# Tuning an antibody against a ferredoxin-type protein

The target is a 2Fe-2S ferredoxin-type domain-containing protein from Bacteroidota.

Target sequence: MNMKEKNPPTEAEKLDSVQVTLTLNGNTKHIQWNKQMPLLDAILNAGIDVPYSCCRGNCGTCVCKLEEGEVRLRRNFVLSEIHLRQGLILACVSAPISKSIKINYDQLY

Starting antibody Fv, numbered sequentially along each chain: VH: QVQLVQSGAEVKKPGSSVKVSCKASGYNFSRYAMSWVRQAPGQGLEWIGGIVAIIEHANYNAKFQGRVTITVDKSTTTAYMELSSLRSEDTAVYFCARNGLGPKGLNLVVWGQGTTVTVSS VL: DIQMTQSPSSLSASVGDRVTITCKASQSVSNMIAWYQQKPGKAPKFLIYAASNLASGVPDRFSGSGSGTDFTLTISSLQPEDFATYFCQQYEDYPFTFGQGTKLEIK

Here is the predicted structure of the unmutated complex.
């Protein structure tokens, strides 16, 4: 069976995904984030090259700026409260809260 | 064009410290991690640690934990590596290297010219 | 730490020869292997990432292959500028570790 579905998503499938708007190298990209995976995995599955390493919230390599929406960090050993107030998140351990988010890899300050 | 220019050679006595600088240009400094790697004479390459510039978070090889400090100055786009309690076996060429970006972003794409540190009595 | 073991430690070859250098990891590193070329007195030069992808500007006589624990770097027809020391590096897990190097010398 071809895993590329041509049918529109069901109401349940729409409810299980998050709309992600991503800025990287001056380009805006739009991806669907399956709620059952971390944000980083959704970005990589869409073929978008972004930094990562440990995938456990320990190194900070996957950091990006959350400009709109909300995520929950499953773990955070590296971002201070100041970083969190500035909107920084760790993509590798981000779980969805909002139905849409906007993230930026170019401007993190 | 991406460039990493390191500070000059240093001769140090055992027990002292050295701080090597790495001035970066030609790219958005805050977006990339920077690694430090050393090479003792006639030897292979050894990863010391790296830093994610925007959050100023360093990761260290446990071999060097407690003796090394890696920092950045974002306003001058310069990375620093300071190694303390120097011993003769710390004699090496020390390199900075900018990590790649993307799913494999921890390979070492661009290298500085190297800084020779000699530790002798 | 993941140990990287290269073979051979040194190799003599002639211009035009095909050369293969191998690198073995002590545990799986998936495809997270980079290869570097280093000439005396110079910084390493980035050649290959993700086991098989050539870095920009690297001649196509260089190729890489492998996955898991066993990796190879191949130079299909040696040129005079290819005589150097070659290092593999795993970047799957901290600390990032290098093979001990393979010195490629002119016969």
């Amino acid at each position: 069976m071809n895993m590329k579905e041509k049918n529109p998503p069901t109401e349940a499938e729409k409810l299980d995904s998050v709309q992600v708007t991503l800025t990287l190298n001056g380009n805006t990209k739009h991806i669907q984030w399956n709620k059952q995976m971390p944000l980083l995995d959704a970005i990589l599955n869409a073929g978008i090259d972004v930094p990562y390493s440990c995938c456990r919230g320990n190194c900070g390599t996957c950091v990006c700026k959350l400009e709109e929406g909300e995520v929950r960090l499953r773990r955070n050993f590296v971002l201070s409260e100041i970083h969190l107030r500035q909107g920084l998140i760790l993509a590798c351990v981000s779980a969805p809260i909002s139905k849409s988010i906007k993230i930026n890899y170019d401007q993190l300050y | 064009q991406v460039q990493l220019v390191q500070s000059g050679a240093e001769v140090k006595k055992p027990g002292s410290s050295v701080k090597v600088s790495c001035k970066a240009s030609g790219y958005n400094f805050s977006r990339y991690a920077m690694s430090w790697v050393r090479q003792a004479p006639g030897q292979g390459l050894e990863w010391i640690g790296g830093i994610v510039a925007i959050i100023e978070h360093a990761n260290y090889n446990a071999k060097f934990q407690g003796r090394v400090t890696i920092t950045v100055d974002k306003s001058t786009t310069t990375a620093y590596m300071e190694l303390s309690s120097l011993r003769s076996e710390d004699t090496a060429v020390y390199f900075c290297a900018r990590n790649g970006l993307g799913p494999k972003g921890l390979n070492l794409v661009v290298w500085g010219q190297g800084t020779t540190v000699t530790v002798s009595s | 730490d993941i140990q990287m073991t290269q073979s051979p430690s040194s190799l003599s070859a002639s211009v035009g020869d095909r050369v293969t250098i191998t690198c073995k990891a002590s545990q799986s590193v998936s495809n997270m292997i980079a290869w570097y070329q280093q000439k005396p007195g110079k910084a390493p030069k980035f050649l290959i990432y993700a086991a098989s992808n050539l870095a920009s500007g690297v001649p196509d006589r260089f190729s890489g292959s492998g996955s898991g624990t066993d990796f190879t770097l191949t130079i299909s027809s040696l040129q005079p500028e290819d005589f150097a020391t070659y290092f593999c590096q795993q970047y799957e897990d901290y600390p990032f570790t290098f093979g001990q190097g393979t010195k490629l010398e002119i016969k």

All structures and binding effects here are computed predictions, not measurements.

## The VH loops

The starting design is our first template. Its VH Arg31 hydrogen-bonds to target Asn25 and forms a salt bridge with Asp106, while VH Ile55 rests against target Gly60, Val78, Leu79 and His83. Would I regret ordering VH Arg31 to Ser with Ile55 to Gly? Probably: predicted binding gets worse. The mutant has no reliable pose, but losing both a charge pair and a hydrophobic contact is a plausible cause.

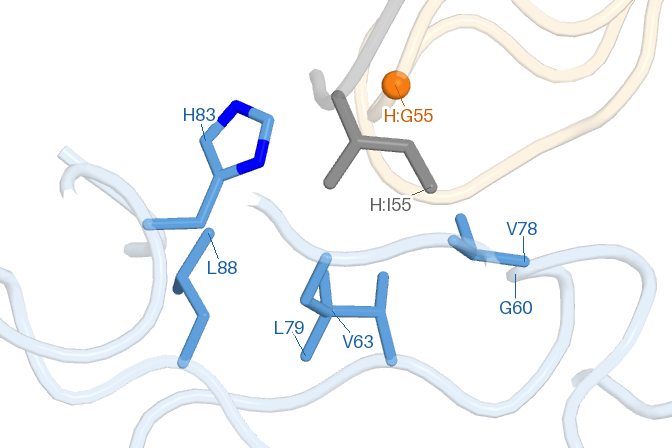
VH Ile55 to Gly near target Gly60, Val78, Leu79 and His83, with the old side chain gray, the new residue orange and the target blue. The close-ups each come from a single predicted structure, whose polar contacts are dashed; some don't hold up in repeat predictions, and the text doesn't count them.

VH His57 and Asn59 hydrogen-bond to the target backbone at Asn58 and Cys59 respectively, and VH Gly102 grazes target residues Asp49 through Tyr52. Does combining VH Arg31 to Gln, His57 to Ile, Asn59 to Lys and Gly102 to Val weaken or strengthen binding? It weakens it, the prediction says. With no trustworthy structure, the cause stays open.

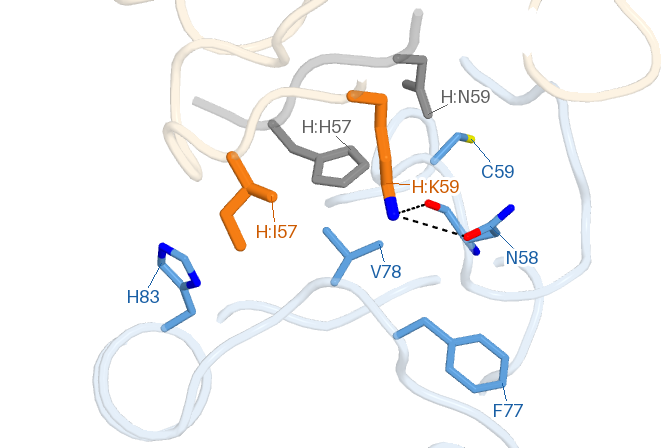
VH His57 to Ile and Asn59 to Lys, near target Asn58, Cys59 and Val78.

VH Leu101 leans on target Pro51. Stronger, weaker or unchanged: where does VH Leu101 to Phe belong when joined by VH Arg31 to Leu, Ile55 to His and Asn59 to Trp? Among the weaker predicted binders. The new rings may crowd the interface, though the pose is too uncertain to tell.

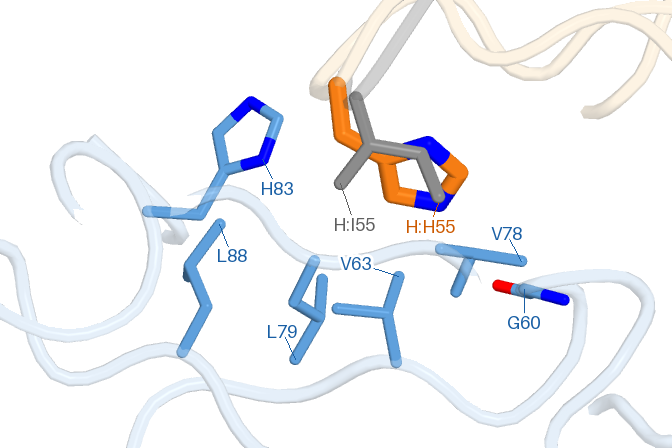
VH Ile55 to His, laid onto the template's pose near target Val78, Leu79 and His83.

VH His57 also touches target Cys59 and Val78, VH Pro103 meets target Asp49 and Tyr52, and VH Leu106 meets target Ser53. VL Ala55 has no steady partner. What happens to the grip with VH His57 to Phe, Pro103 to Glu and Leu106 to Gly, plus VL Ala55 to Gly? The modelled grip is essentially unchanged, so the template stays. VH Phe57 keeps the packing, while VH Glu103 only brushes the target, VH Gly106 lets go and VH Asn59 loses its hydrogen bond. Those contacts may matter little in this pose.

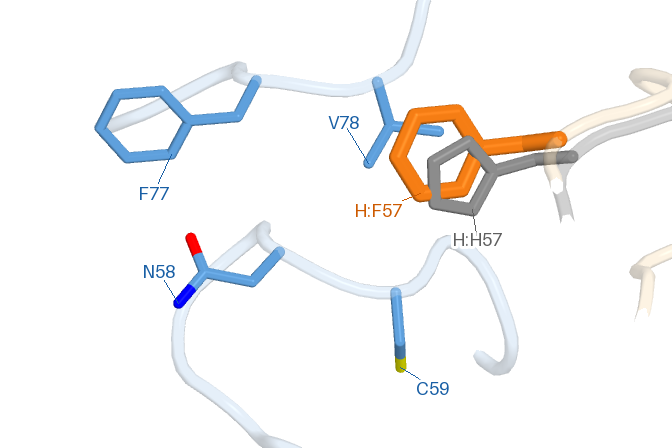
VH His57 to Phe, near target Cys59 and Val78.

VH Val52 sits against target Gly60. Is VH Val52 to Leu an order I'd regret? No, predicted binding improves greatly, and this becomes the template. Leucine still covers target Gly60, but the pose shifts. VH Arg31 now lies against target Pro51 and hydrogen-bonds to the backbone of Thr61 and Val63. VH Ile55 stops packing against target Leu79 and His83, and VH His57 loses its hydrogen bond. Glycine leaves room on a surface, and the longer leucine probably fills it in a way that seats the neighbouring loop better.

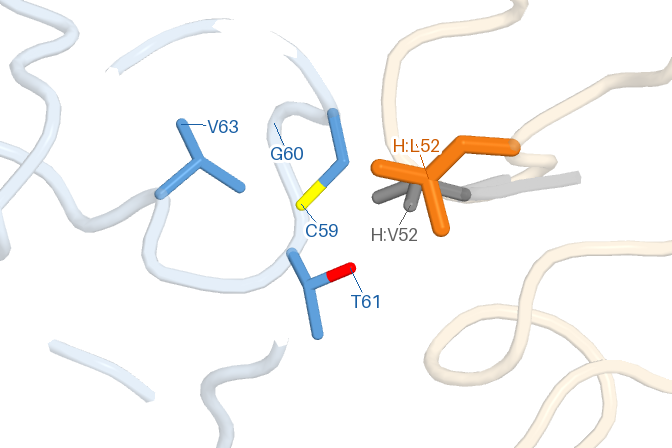
VH Val52 to Leu, near target Gly60 and Thr61.

## CDR-H3 and the VL edge

In the new pose, VH Ile55 contacts target Val63 and His83, VH Gly102 shares a backbone hydrogen bond with target Tyr52, and VH Pro103 skims that tyrosine. VL Tyr94 rests on target Asn58. Do VH Ile55 to Ser, Gly102 to Trp and Pro103 to Thr, with VL Tyr94 to Thr, strengthen or weaken binding? They weaken it sharply in the prediction. No dependable pose emerges, so lost packing and excess bulk at VH 102 are only suspects.

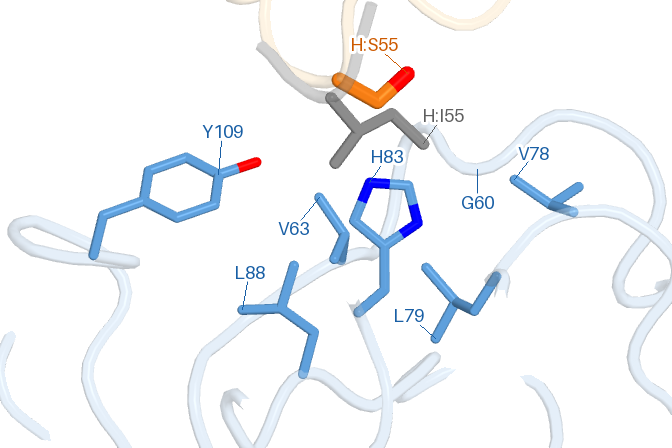
VH Ile55 to Ser, laid onto the template's pose near target Val63 and His83.

VL Glu92 holds target Arg56 through a salt bridge and a backbone hydrogen bond, while VL Met32 makes no lasting contact. Which bin takes VL Met32 to Glu with Glu92 to Arg: stronger, weaker or no change? Stronger, as computed, and both substitutions enter the template. VL Arg92 keeps the backbone bond and packs against target Arg56 despite their like charges. VL Asp93 gains a salt bridge to that arginine, and VL Glu32 just reaches it. These acids may outweigh the repulsion.

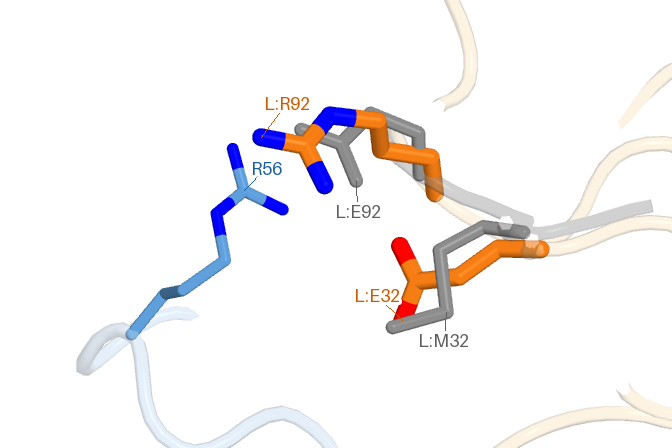
VL Glu92 to Arg and Met32 to Glu, around target Arg56.

VH Ile54 packs against target Leu108, and its backbone bonds to target Tyr109. Would VH Ile54 to Val and Gly102 to Arg, with VL Arg92 to Glu, tighten or loosen the grip? The predicted grip loosens a great deal. VH Arg102 adds contacts with target Tyr52 and Ser53, but the shorter VH Val54 hardly reaches target Leu108, and VH Arg31 loses a hydrogen bond to the backbone of target Tyr105. The added contacts apparently cannot make up the cost.

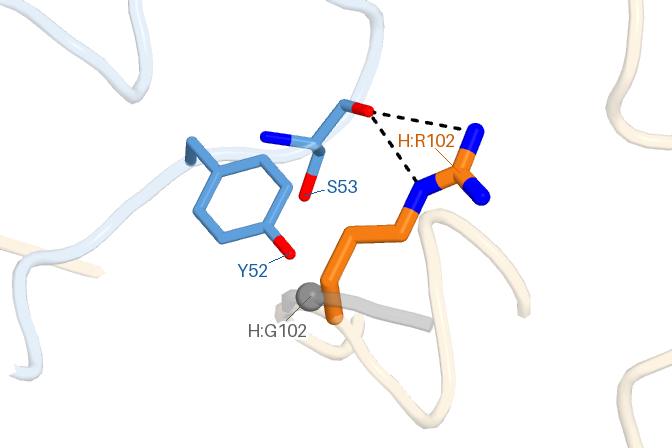
VH Gly102 to Arg, near target Tyr52 and Ser53.

Would I be sorry to order VH Pro103 to Asn, at the fringe of target Tyr52, with VL Tyr94 to Ala, over target Asn58? Probably, since computed binding gets worse. VH Asn103 is as marginal as the proline, whereas VL Ala94 loses touch with the target, making the missing ring the likelier cause.

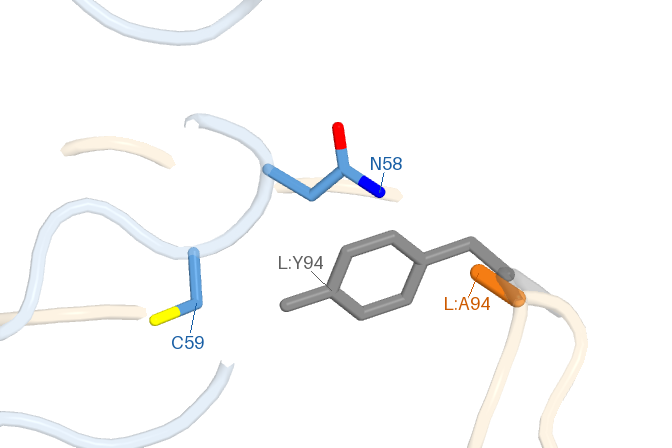
VL Tyr94 to Ala, near target Asn58 and Cys59.

VH Arg31 bonds to the target backbone at Thr61, Val63 and Tyr105, and VH Gly102 to that of target Tyr52. Does VH Arg31 to Tyr with Gly102 to Leu weaken or strengthen binding? It is predicted to weaken it severely, and the mutant cannot be placed with confidence. Tyrosine cannot donate several hydrogen bonds as arginine does, though the leucine may share the blame.

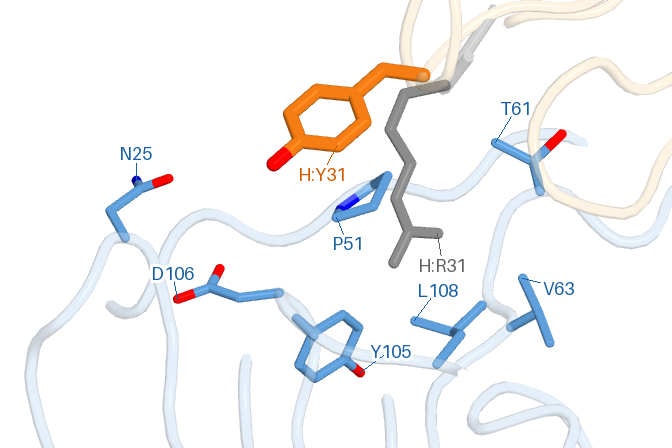
VH Arg31 to Tyr, laid onto the template's pose near target Thr61, Val63 and Tyr105.

VH Leu106 lies against target Ser53 and Cys59, and VL Val29 has no regular contact. Is VH Leu106 to Met with VL Val29 to Ile stronger, weaker or the same? About the same by prediction, so neither is kept. Methionine preserves the packing, and the backbones of VH Met106 and Gly105 gain hydrogen bonds to target Ser53, with no evident benefit.

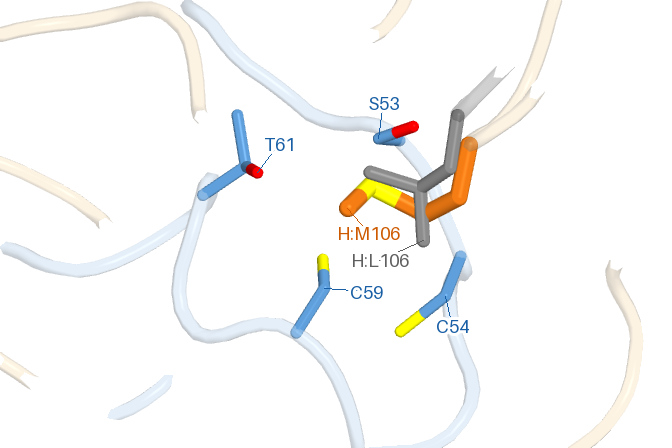
VH Leu106 to Met, near target Ser53 and Cys59.

## Around target Gly60 and Thr61

VH Ala33, Glu56 and Ala58 make no steady contact with the target. Would I regret ordering VH Ala33 to Ile, Glu56 to Asp and Ala58 to Ile? No, modelled binding improves, and all three join the template. VH Ile33 and Leu52 now pack against target Thr61, and VH Ile55 against target His83, although VL Tyr94 slips off target Asn58. Of the new residues only VH Ile33 touches the target, so it may be filling a gap, but its effect is not isolated.

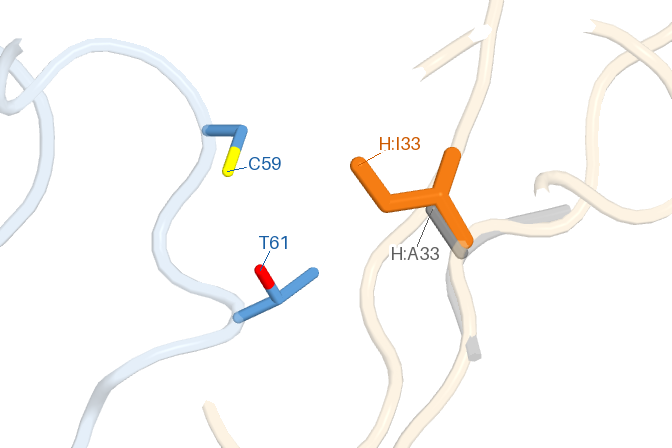
VH Ala33 to Ile, near target Cys59 and Thr61.

VH Ile55 now covers target Val63 and His83, and VH Arg31 retains its bonds to the target backbone. How does the grip respond to VH Arg31 to Val with Ile55 to Thr? It is expected to be far weaker. VH Thr55 still finds target His83, along with Val78, but VH Val31 only grazes the surface. New contacts with target Tyr109 seem a poor exchange for the arginine's hydrogen bonds.

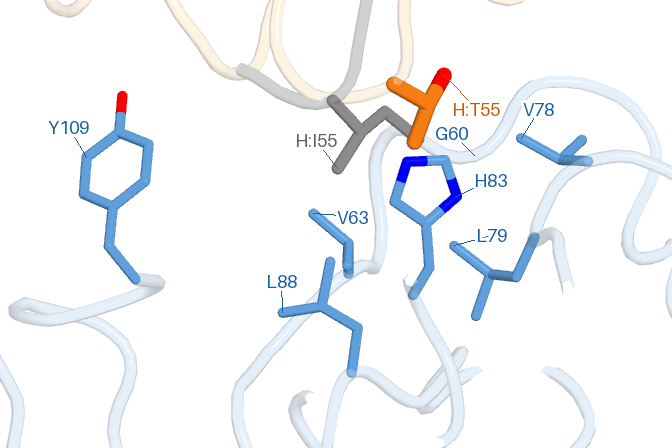
VH Ile55 to Thr, near target Val63, Val78 and His83.

VH Leu52 covers target Gly60 and Thr61, and VH Gly102 still pairs with target Tyr52. Does VH Leu52 to Glu with Gly102 to Tyr strengthen or weaken binding? Predicted binding falls steeply. VH Glu52 hydrogen-bonds to target Gly60 and Thr61, and VH Tyr102 adds packing, but VH Ile33 and Leu101 come off target Thr61, and VH Ile55 stops packing against target His83. Burying a charge may cost more than its bonds repay, and replacing glycine may strain the loop.

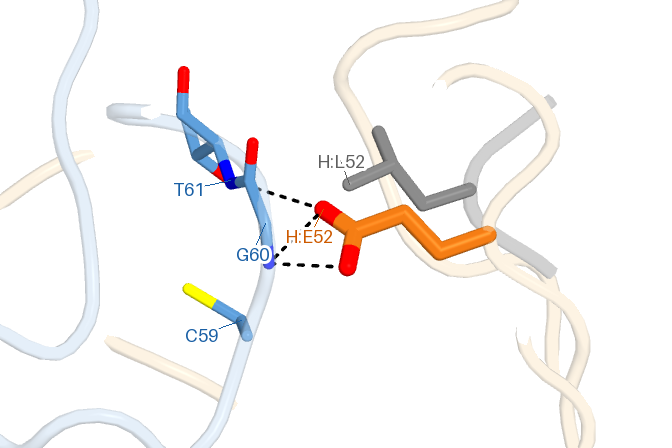
VH Leu52 to Glu, near target Cys59, Gly60 and Thr61.

## From target Arg56 to Val78

VL Arg92 lies against target Arg56, while VH Asn107, VH Val109 and VL Ile33 lack steady target contacts. Where do VH Asn107 to Ala and Val109 to Asp, with VL Ile33 to Leu and Arg92 to Glu, belong: stronger, weaker or unchanged? Stronger, by prediction, and the mutant becomes the template. VL Glu92 keeps the backbone bond, VL Asp93 loses its salt bridge, and VH Ile33 reaches target Cys59. Relieving repulsion now that VL Glu32 is present might help, as might changes in loop shape, but the contacts don't settle it.

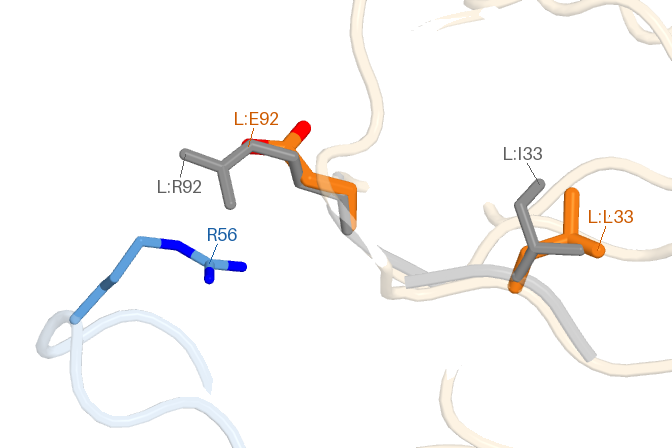
VL Arg92 to Glu and Ile33 to Leu, with target Arg56.

VH His57 touches target Val78, and VH Leu101 spans target Pro51 and Thr61. Does VH His57 to Phe with Leu101 to Gln loosen or tighten the grip? Neither: the computed grip holds steady, and the template stays. Glutamine keeps leucine's partners and phenylalanine adds target Cys59, perhaps offsetting the packing that VH Ile33 and Leu52 lose at target Thr61.

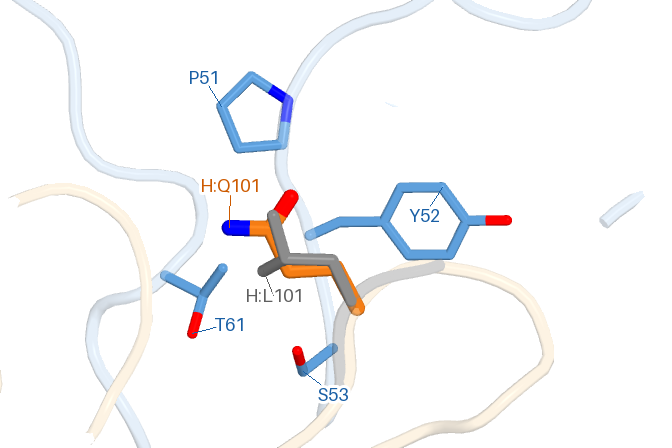
VH Leu101 to Gln, near target Pro51 and Thr61.

Would I regret VH His57 to Phe alone, swapping only the ring over target Val78? Not really: predicted binding is about the same, and histidine stays. Phenylalanine touches both target Val78 and Cys59, suggesting that either ring serves here.

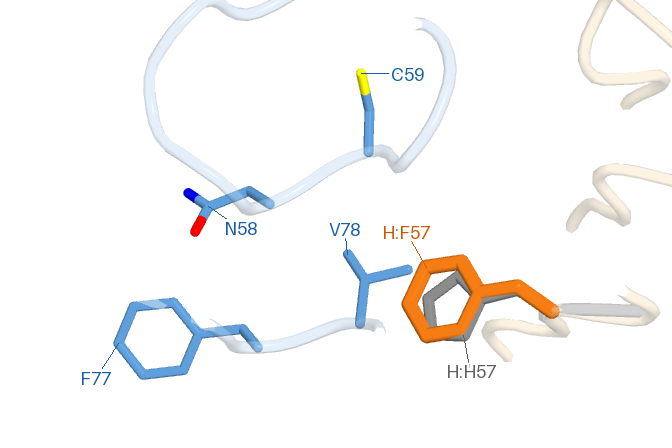
VH His57 to Phe, near target Asn58, Cys59, Phe77 and Val78.

## The whole interface

The best design carries VH Ile33, Leu52, Asp56, Ile58, Ala107 and Asp109, plus VL Glu32 and Leu33. It is predicted to bind far better than the start, with a confidently modelled interface.

Its sequence: VH: QVQLVQSGAEVKKPGSSVKVSCKASGYNFSRYIMSWVRQAPGQGLEWIGGILAIIDHINYNAKFQGRVTITVDKSTTTAYMELSSLRSEDTAVYFCARNGLGPKGLALDVWGQGTTVTVSS VL: DIQMTQSPSSLSASVGDRVTITCKASQSVSNELAWYQQKPGKAPKFLIYAASNLASGVPDRFSGSGSGTDFTLTISSLQPEDFATYFCQQYEDYPFTFGQGTKLEIK

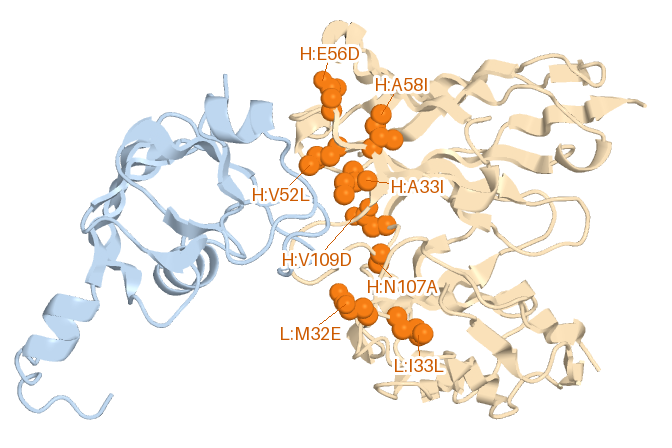
The final complex, with the target pale blue, the binder pale orange and side chains that differ from the start as orange spheres.

The predictions favor aliphatic side chains over target Cys59, Gly60 and Thr61. Leucine at VH 52 is the only gain traced to a single substitution, and isoleucine at VH 33 packs against the same stretch. They also favor arginine at VH 31 to bond with the target backbone, isoleucines at VH 54 and 55 against target Leu108, Val63 and His83, and glycine at VH 102 beside target Tyr52. On VL, the favored design offers acidic residues around target Arg56, with a salt bridge from VL Glu32, and tyrosine at VL 94 against target Asn58.

VH 57, 101 and 106 appear more forgiving. Avoid replacing VH Arg31, Ile55 or Gly102: every mutant that does so has weaker predicted binding, although each carries other substitutions too. Be wary also of a charge at VH 52, even one that brings new hydrogen bonds.